Biochemist: The target is a phosphoesterase from Actinomycetes, possibly a single domain of it: MTELIVNGAAEQGLTGWLVVAGAPVVLRYDTGQGYPGPGDPGPAQRGSSFFGGGDTPLSTLRQSVTLPRRSSQFAVSAWLGGYAAQQDGARLSVEFLDAGGTPRGLVVLGPVTAEERSSRTSLLERSARGTVPPGSRTAVVTLQLTRSGGGTSNDGYADNISFTVGGR

The starting binder is: EEKFEEFEERMRELLRELVRMYGGEAEEDYEELEKLMEEKKYDEEFKEAFYRFLAKIYMNVTDPEDVFYLMRETDRLFEELFRRR

Predicted complex (target, then binder):
């Protein structure tokens, strides 16, 4: 299985990601101020940083990746989360496209709800595996971070985004 | 080439349909967007209201096919309104 996502762990700022909407940010686990910390539920190998929604109601990051020849299997995973009892969240989407840009398959991870997090500031893992749809040439990976309610902070969080392919 | 007035009407139709399908909490933001469109105010205030509207719509979307439909349509609208630079 080959990793196709560049900078899925937010360790290089937003490098590799196109900002499609809003103003997503990269935050550190040592920020404090209620943000996820090293002791909160989250990836065991979380590094120093994670993606956050900034101060816009919708913040969106995107990567398009070319699938290697003979890619037949995929695995996608991400750690997705939020703050306390707020419904702010993160959703990861993958769209498989053929050479003409026609959709061949869809995968959606999340969002992780406040209930699923037991109203605790945390990131939880979501994943999917499957067969790369025949004819696929690219995959478009989109991270959406959404603010719920009337505050200013978009506390959708994501880390360790991975999209791997393999096959014969 | 599409005149801006025709684009505005297509946008209104799409936004109304999104409220109809996924509704609820987004209706108030739709009314704000409609007022701004009547005033031809496509500035940061419109952009902020548009993001609030979309965030509420996306919170009610569960079908993966609908998620991708919304992403494609809103990307197109945003590009035409703000011409990414």
């Amino acid at each position: 299985m080959t990793e196709l996502i560049v900078n899925g762990a937010a360790e290089q700022g937003l490098t590799g990601w196109l900002v499609v909407a809003g103003a997503p940010v990269v935050l550190r686990y040592d920020t404090g101020q209620g943000y996820p910390g090293p002791g909160d539920p989250g990836p065991a190998q979380r590094g120093s940083s994670f993606f956050g929604g900034g101060d816009t109601p919708l913040s969106t990051l995107r990567q398009s990746v070319t699938l290697p020849r003979r890619s037949s299997q995929f695995a996608v995973s991400a750690w997705l989360g939020g703050y306390a009892a707020q419904q702010d969240g993160a959703r990861l989407s993958v769209e498989f496209l053929d050479a003409g840009g026609t959709p061949r398959g869809l995968v959606v991870l999340g969002p992780v709800t406040a209930e699923e997090r037991s109203s605790r500031t945390s990131l939880l893992e979501r994943s999917a595996r499957g067969t790369v749809p025949p004819g696929s040439r690219t995959a478009v990976v989109t991270l959406q971070l959404t603010r719920s309610g009337g505050g200013t902070s978009n506390d959708g969080y994501a880390d360790n985004i991975s999209f791997t392919v393999g096959g014969r | 080439e599409e005149k801006f007035e025709e684009f505005e009407e297509r946008m209104r139709e799409l936004l109304r349909e999104l409220v109809r399908m996924y509704g609820g909490e987004a209706e108030e933001d739709y009314e704000e967007l409609e007022k701004l469109m009547e005033e031809k105010k496509y500035d940061e205030e419109f952009k902020e209201a548009f993001y609030r509207f979309l965030a509420k719509i996306y919170m009610n979307v569960t079908d993966p096919e609908d998620v991708f439909y919304l992403m494609r349509e809103t990307d197109r609208l945003f590009e035409e309104l703000f011409r990414r630079r």

Structural biologist: Every structure and outcome here is computed rather than measured.

Biochemist: Where does the design with F68Y and F78L land relative to the parent sequence?

Structural biologist: Below it, in the predictions. In binder helix 4, Tyr68 keeps phenylalanine's contacts with target Glu95 and Leu106, adds a hydrogen bond to Glu95 and reaches Pro103. Leu78 grazes target Ala21, where Phe78 has no steady partner. These added contacts don't explain the decline.

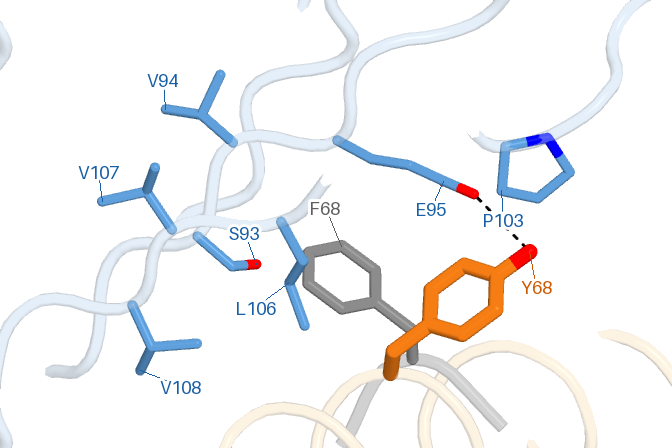
F68Y near target Glu95, Pro103 and Leu106, with the old side chain gray, the new one orange and target residues blue. Dashes in these pictures mark polar contacts in a single prediction; the text counts only contacts that most of the models share.

Biochemist: After E48R and M71I, how well does the binder bind?

Structural biologist: Probably less well, the model says. Glu48, in binder helix 3, forms a salt bridge with target Arg147; Arg48 loses it, may be repelled, and only brushes Pro57. Ile71 rests on target Gln144 instead of methionine's partner, Thr142. Either mutation could be responsible.

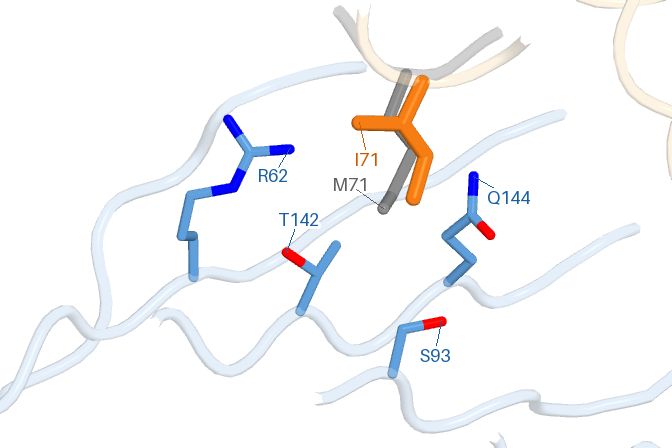
M71I beside target Thr142 and Gln144.

Biochemist: Do M59F and M71Q leave the target more firmly bound?

Structural biologist: No, about as firmly, by prediction. Phe59 keeps methionine's contact with target Ser148 and adds Gln87, while Gln71 trades packing on target Thr142 for a hydrogen bond to Ser93. Both may be tolerated, or their effects may cancel.

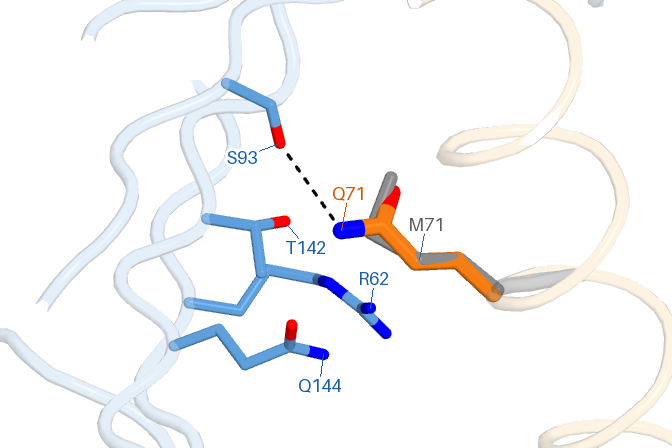
M71Q among target Ser93, Thr142 and Gln144.

Biochemist: Where do E65K and F68L put the design?

Structural biologist: Below the parent sequence, as modelled. Binder residue 65 only skims target Leu106 either way. Leu68 still meets target Glu95 and Leu106, but may cover them less well than a ring. The charge reversal could also matter.

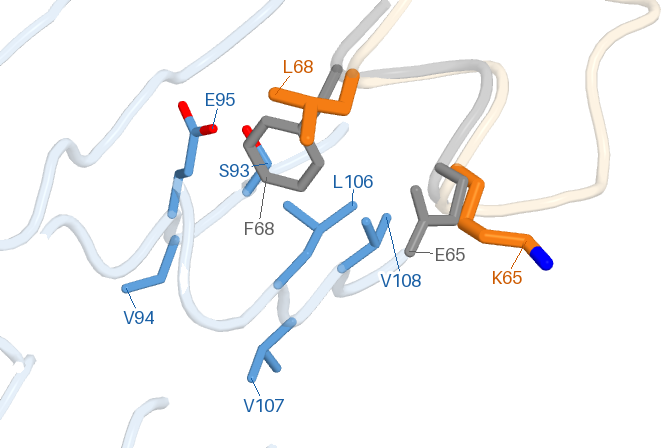
F68L and E65K near target Glu95 and Leu106.

Biochemist: How well does it bind after M59N and V67F?

Structural biologist: Probably better, by prediction, so both carry forward. Where Met59 leans on target Ser148, Asn59 hydrogen-bonds to Thr146 and the Arg147 backbone. Phe67 extends valine's contact with target Arg91 to Gln144, and binder Phe68 gains target Val108. An amide plausibly suits the polar loop edge and a ring the strand surface, but I can't divide the credit.

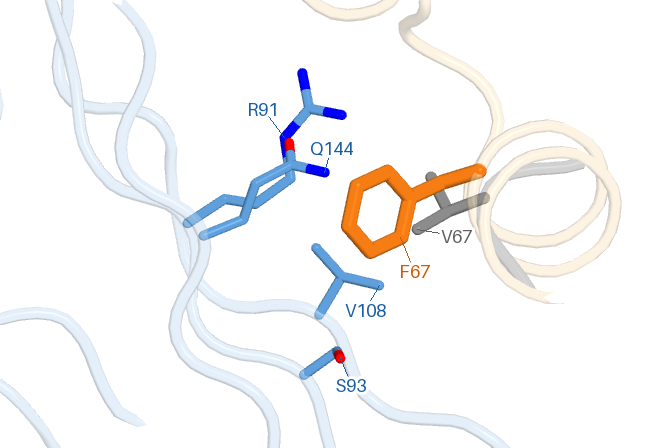
V67F beside target Arg91, Val108 and Gln144.

Biochemist: Does R52E make the hold any firmer?

Structural biologist: Yes, it is predicted to, and it joins the parent sequence. Glu52 lies against target Pro57 as arginine does, and adds a salt bridge to Arg147. Replacing a like charge with an opposite one probably explains the gain. Binder Asn59 also picks up target Ser148, while binder Glu48 leaves Pro57.

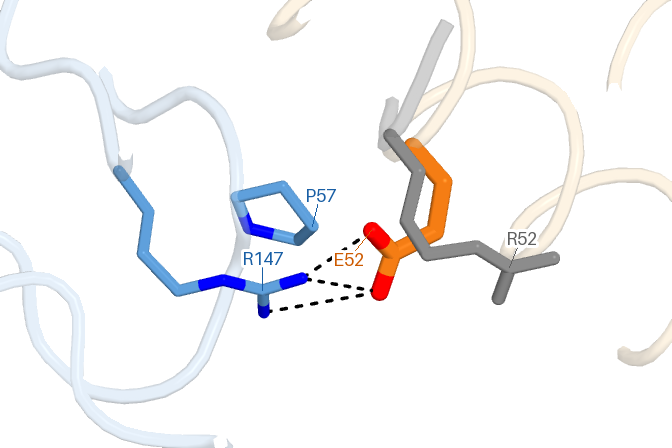
R52E beside target Pro57 and Arg147.

Biochemist: Where does Y58F land?

Structural biologist: Below the parent sequence, in the predictions. At the end of binder helix 3, either ring sits against target Leu58 and Gln144, with a backbone hydrogen bond to Arg91. Binder Asn59 trades target Ser148 for Thr146. The contacts show no clear cost of removing the hydroxyl.

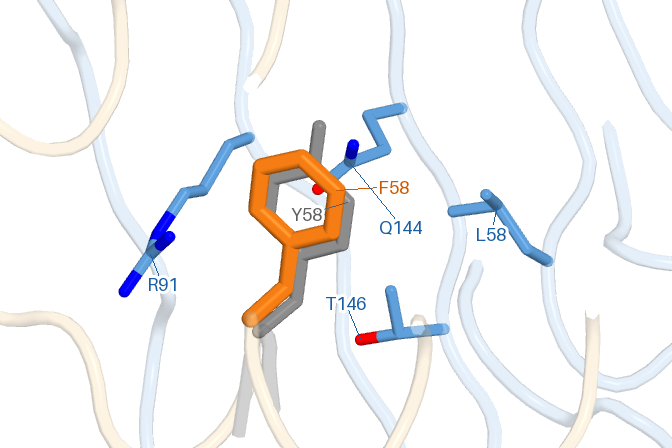
Y58F among target Leu58, Arg91, Gln144 and Thr146.

Biochemist: How well does it bind with E65R?

Structural biologist: Probably less well, as computed. Both side chains hardly reach target Leu106, so the contacts offer no explanation.

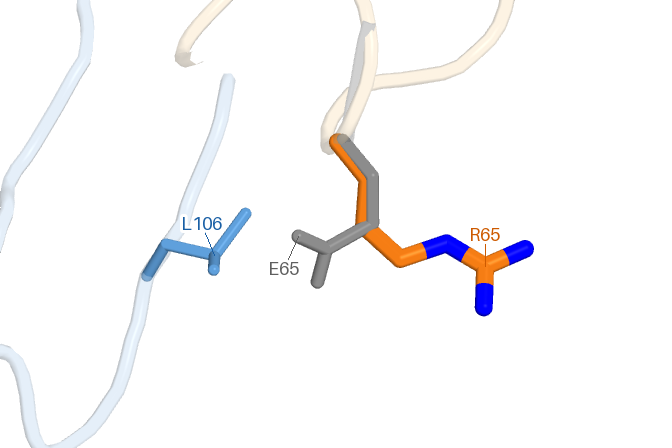
E65R near target Leu106.

Biochemist: Is the target held more firmly with A55K and M71V?

Structural biologist: No, the prediction is far poorer, with no reliable bound arrangement. In the parent sequence, Ala55 tucks against target Pro57 and Met71 against Thr142. Lysine may be too bulky and poorly placed near target Arg147, or valine too short; the pair leaves that open.

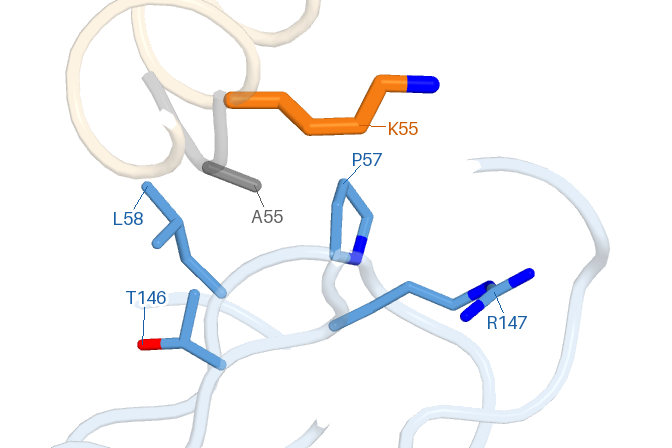
A55K near target Pro57, Leu58 and Arg147.

Biochemist: Where does the design with Y51M and F68K stand?

Structural biologist: Far below the parent sequence, as modelled. Binder Tyr51 spans target Ala21, Gly22, Thr56, Pro57 and Leu58, and hydrogen-bonds to the Gly22 backbone. Met51 keeps only Thr56 and Pro57. Lys68 stays on target Leu106 and turns phenylalanine's packing on Glu95 into a salt bridge, which apparently can't offset losing two rings.

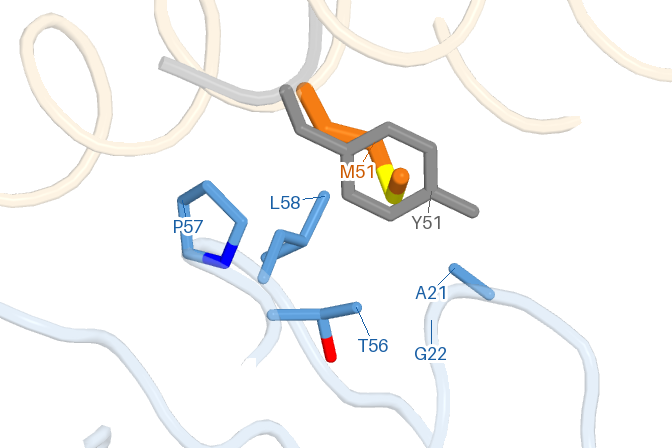
Y51M near target Ala21, Gly22, Thr56, Pro57 and Leu58.

Biochemist: How does it bind with Y58F and E65R together?

Structural biologist: Probably about as well as before, the model says, so the parent sequence stays. Phe58 preserves tyrosine's contacts, and Arg65 still just grazes target Leu106. Each fares worse alone, and the contacts don't explain the difference, so I read those individual losses cautiously.

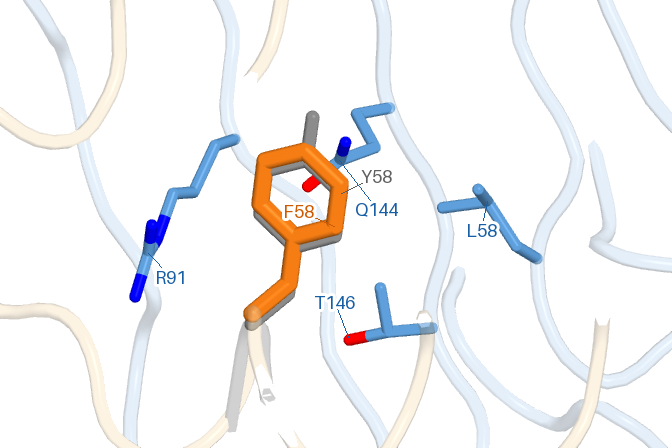
Y58F beside target Leu58, Arg91 and Gln144.

Biochemist: Does R72L give a firmer hold?

Structural biologist: No, a weaker one is predicted. Arg72, in binder helix 4, forms a salt bridge with target Glu95, whereas Leu72 scarcely reaches Glu95 or Arg62. Losing that charge pair is the likely cost, even though binder Met71 gains target Gln144.

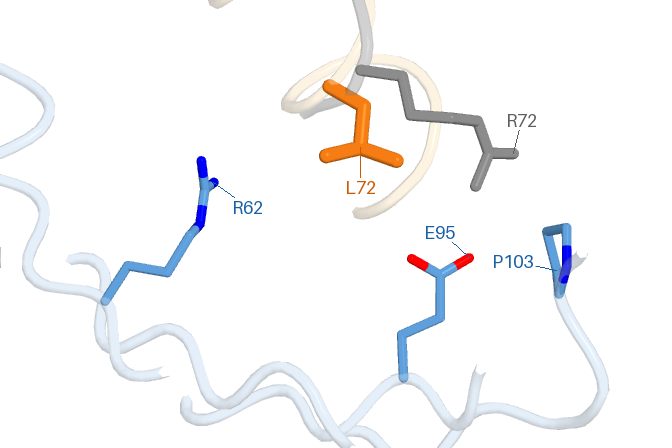
R72L near target Arg62, Glu95 and Pro103.

Biochemist: Where does E48Y land?

Structural biologist: On par in the predictions, so it isn't kept. Binder Glu48 now has no steady partner, while Tyr48 rests on target Pro57 and hydrogen-bonds to Arg147. Binder Phe78 loses target Ala21, however, and Glu52 already serves Arg147, so a second partner may add little.

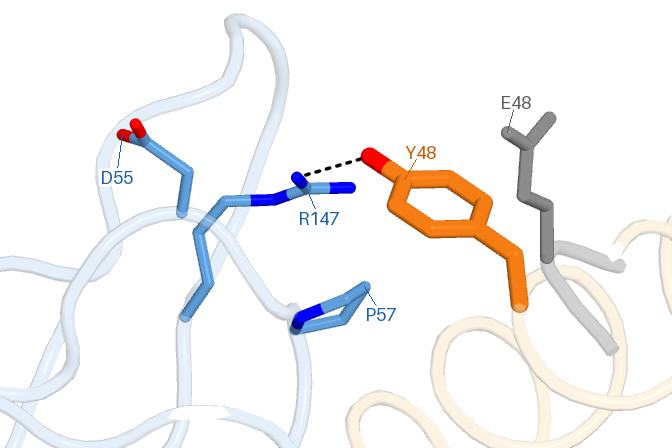
E48Y near target Asp55, Pro57 and Arg147.

Biochemist: After Y58D and M71S, how well does it bind?

Structural biologist: Probably much less well, and the modelled binder shifts. Asp58 forms a salt bridge with target Arg91 and a hydrogen bond to Thr146, but abandons the ring's contacts with Leu58 and Gln144. Ser71 leaves target Thr142 and merely brushes Gln144. Binder Val61 and Phe67 both lose Arg91. Small polar groups seem unable to replace the combined packing.

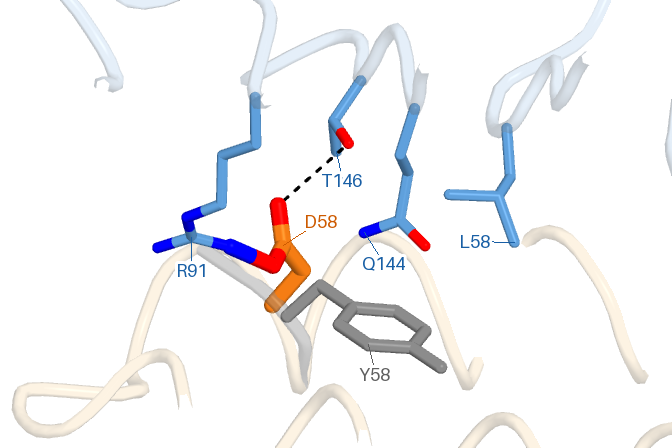
Y58D among target Leu58, Arg91, Gln144 and Thr146.

Biochemist: Do L54W and Y58H bind the target more firmly?

Structural biologist: No, much less firmly by prediction, again with a shifted binder. Trp54 touches target Leu58 as leucine does, but His58 gives up tyrosine's partners for Thr146, and binder Asn59 loses its hold on target Arg147 and Ser148. Tryptophan may crowd the site, or histidine may fill it poorly.

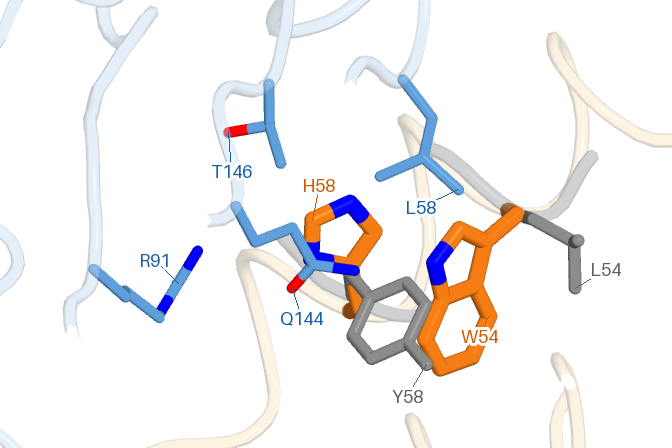
Y58H and L54W near target Leu58, Gln144 and Thr146.

Biochemist: Where do Y58S and F67K leave the design?

Structural biologist: Far below the parent sequence, with no dependable predicted complex. Binder Tyr58 and Phe67 together cover target Leu58, Arg91, Val108 and Gln144. Serine probably leaves a gap, and lysine would bring positive charge near Arg91, though neither effect is isolated.

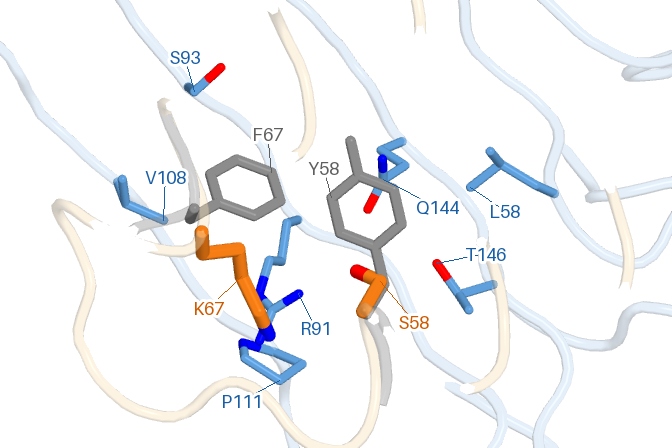
F67K and Y58S laid onto the parent sequence's pose, near target Leu58, Arg91, Val108 and Gln144.

Biochemist: Which design is best overall?

Structural biologist: The one with R52E, M59N and V67F, predicted to be far better than the start, with a confidently modelled interface: EEKFEEFEERMRELLRELVRMYGGEAEEDYEELEKLMEEKKYDEEFKEAFYEFLAKIYNNVTDPEDFFYLMRETDRLFEELFRRR

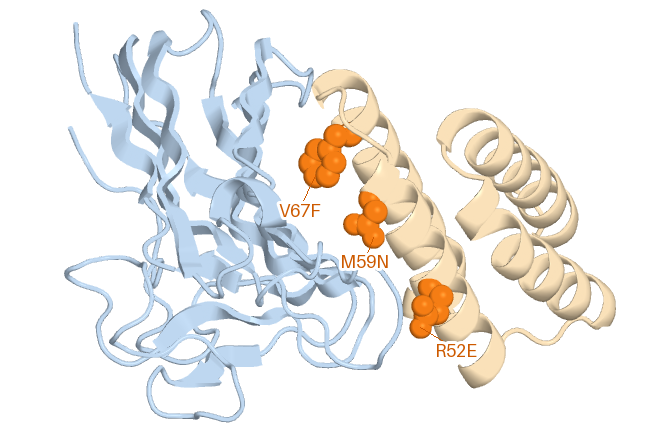
The final complex, with the target pale blue, the binder pale orange and side chains that differ from the start as orange spheres.

Biochemist: What does this target want from a binder?

Structural biologist: The predictions favor two helices that combine aromatic packing with well-placed charges. On binder helix 3, that means Tyr51 across target Ala21, Gly22 and Pro57, small Ala55 against Pro57, Leu54 and Tyr58 on target Leu58, and polar Asn59 at the Arg147 backbone. Phenylalanine at 58 gives mixed results. Backbone hydrogen bonds from binder Tyr58 and Val61 hold target Arg91.

On binder helix 4, they favor Phe67 over target Arg91, Val108 and Gln144, Phe68 on Leu106, and a long side chain such as Met71 by Thr142. Binder Glu52, Arg72 and Asp75 pair with target Arg147, Glu95 and Arg62, respectively; single mutations support the first two pairs, while the third is untested.

They disfavor positive charge near target Arg147, small polar replacements for the rings, and extra bulk at binder positions 54 and 55, although much of that evidence comes from paired mutations. A new hydrogen bond or salt bridge does not ensure a better prediction, especially when packing is lost.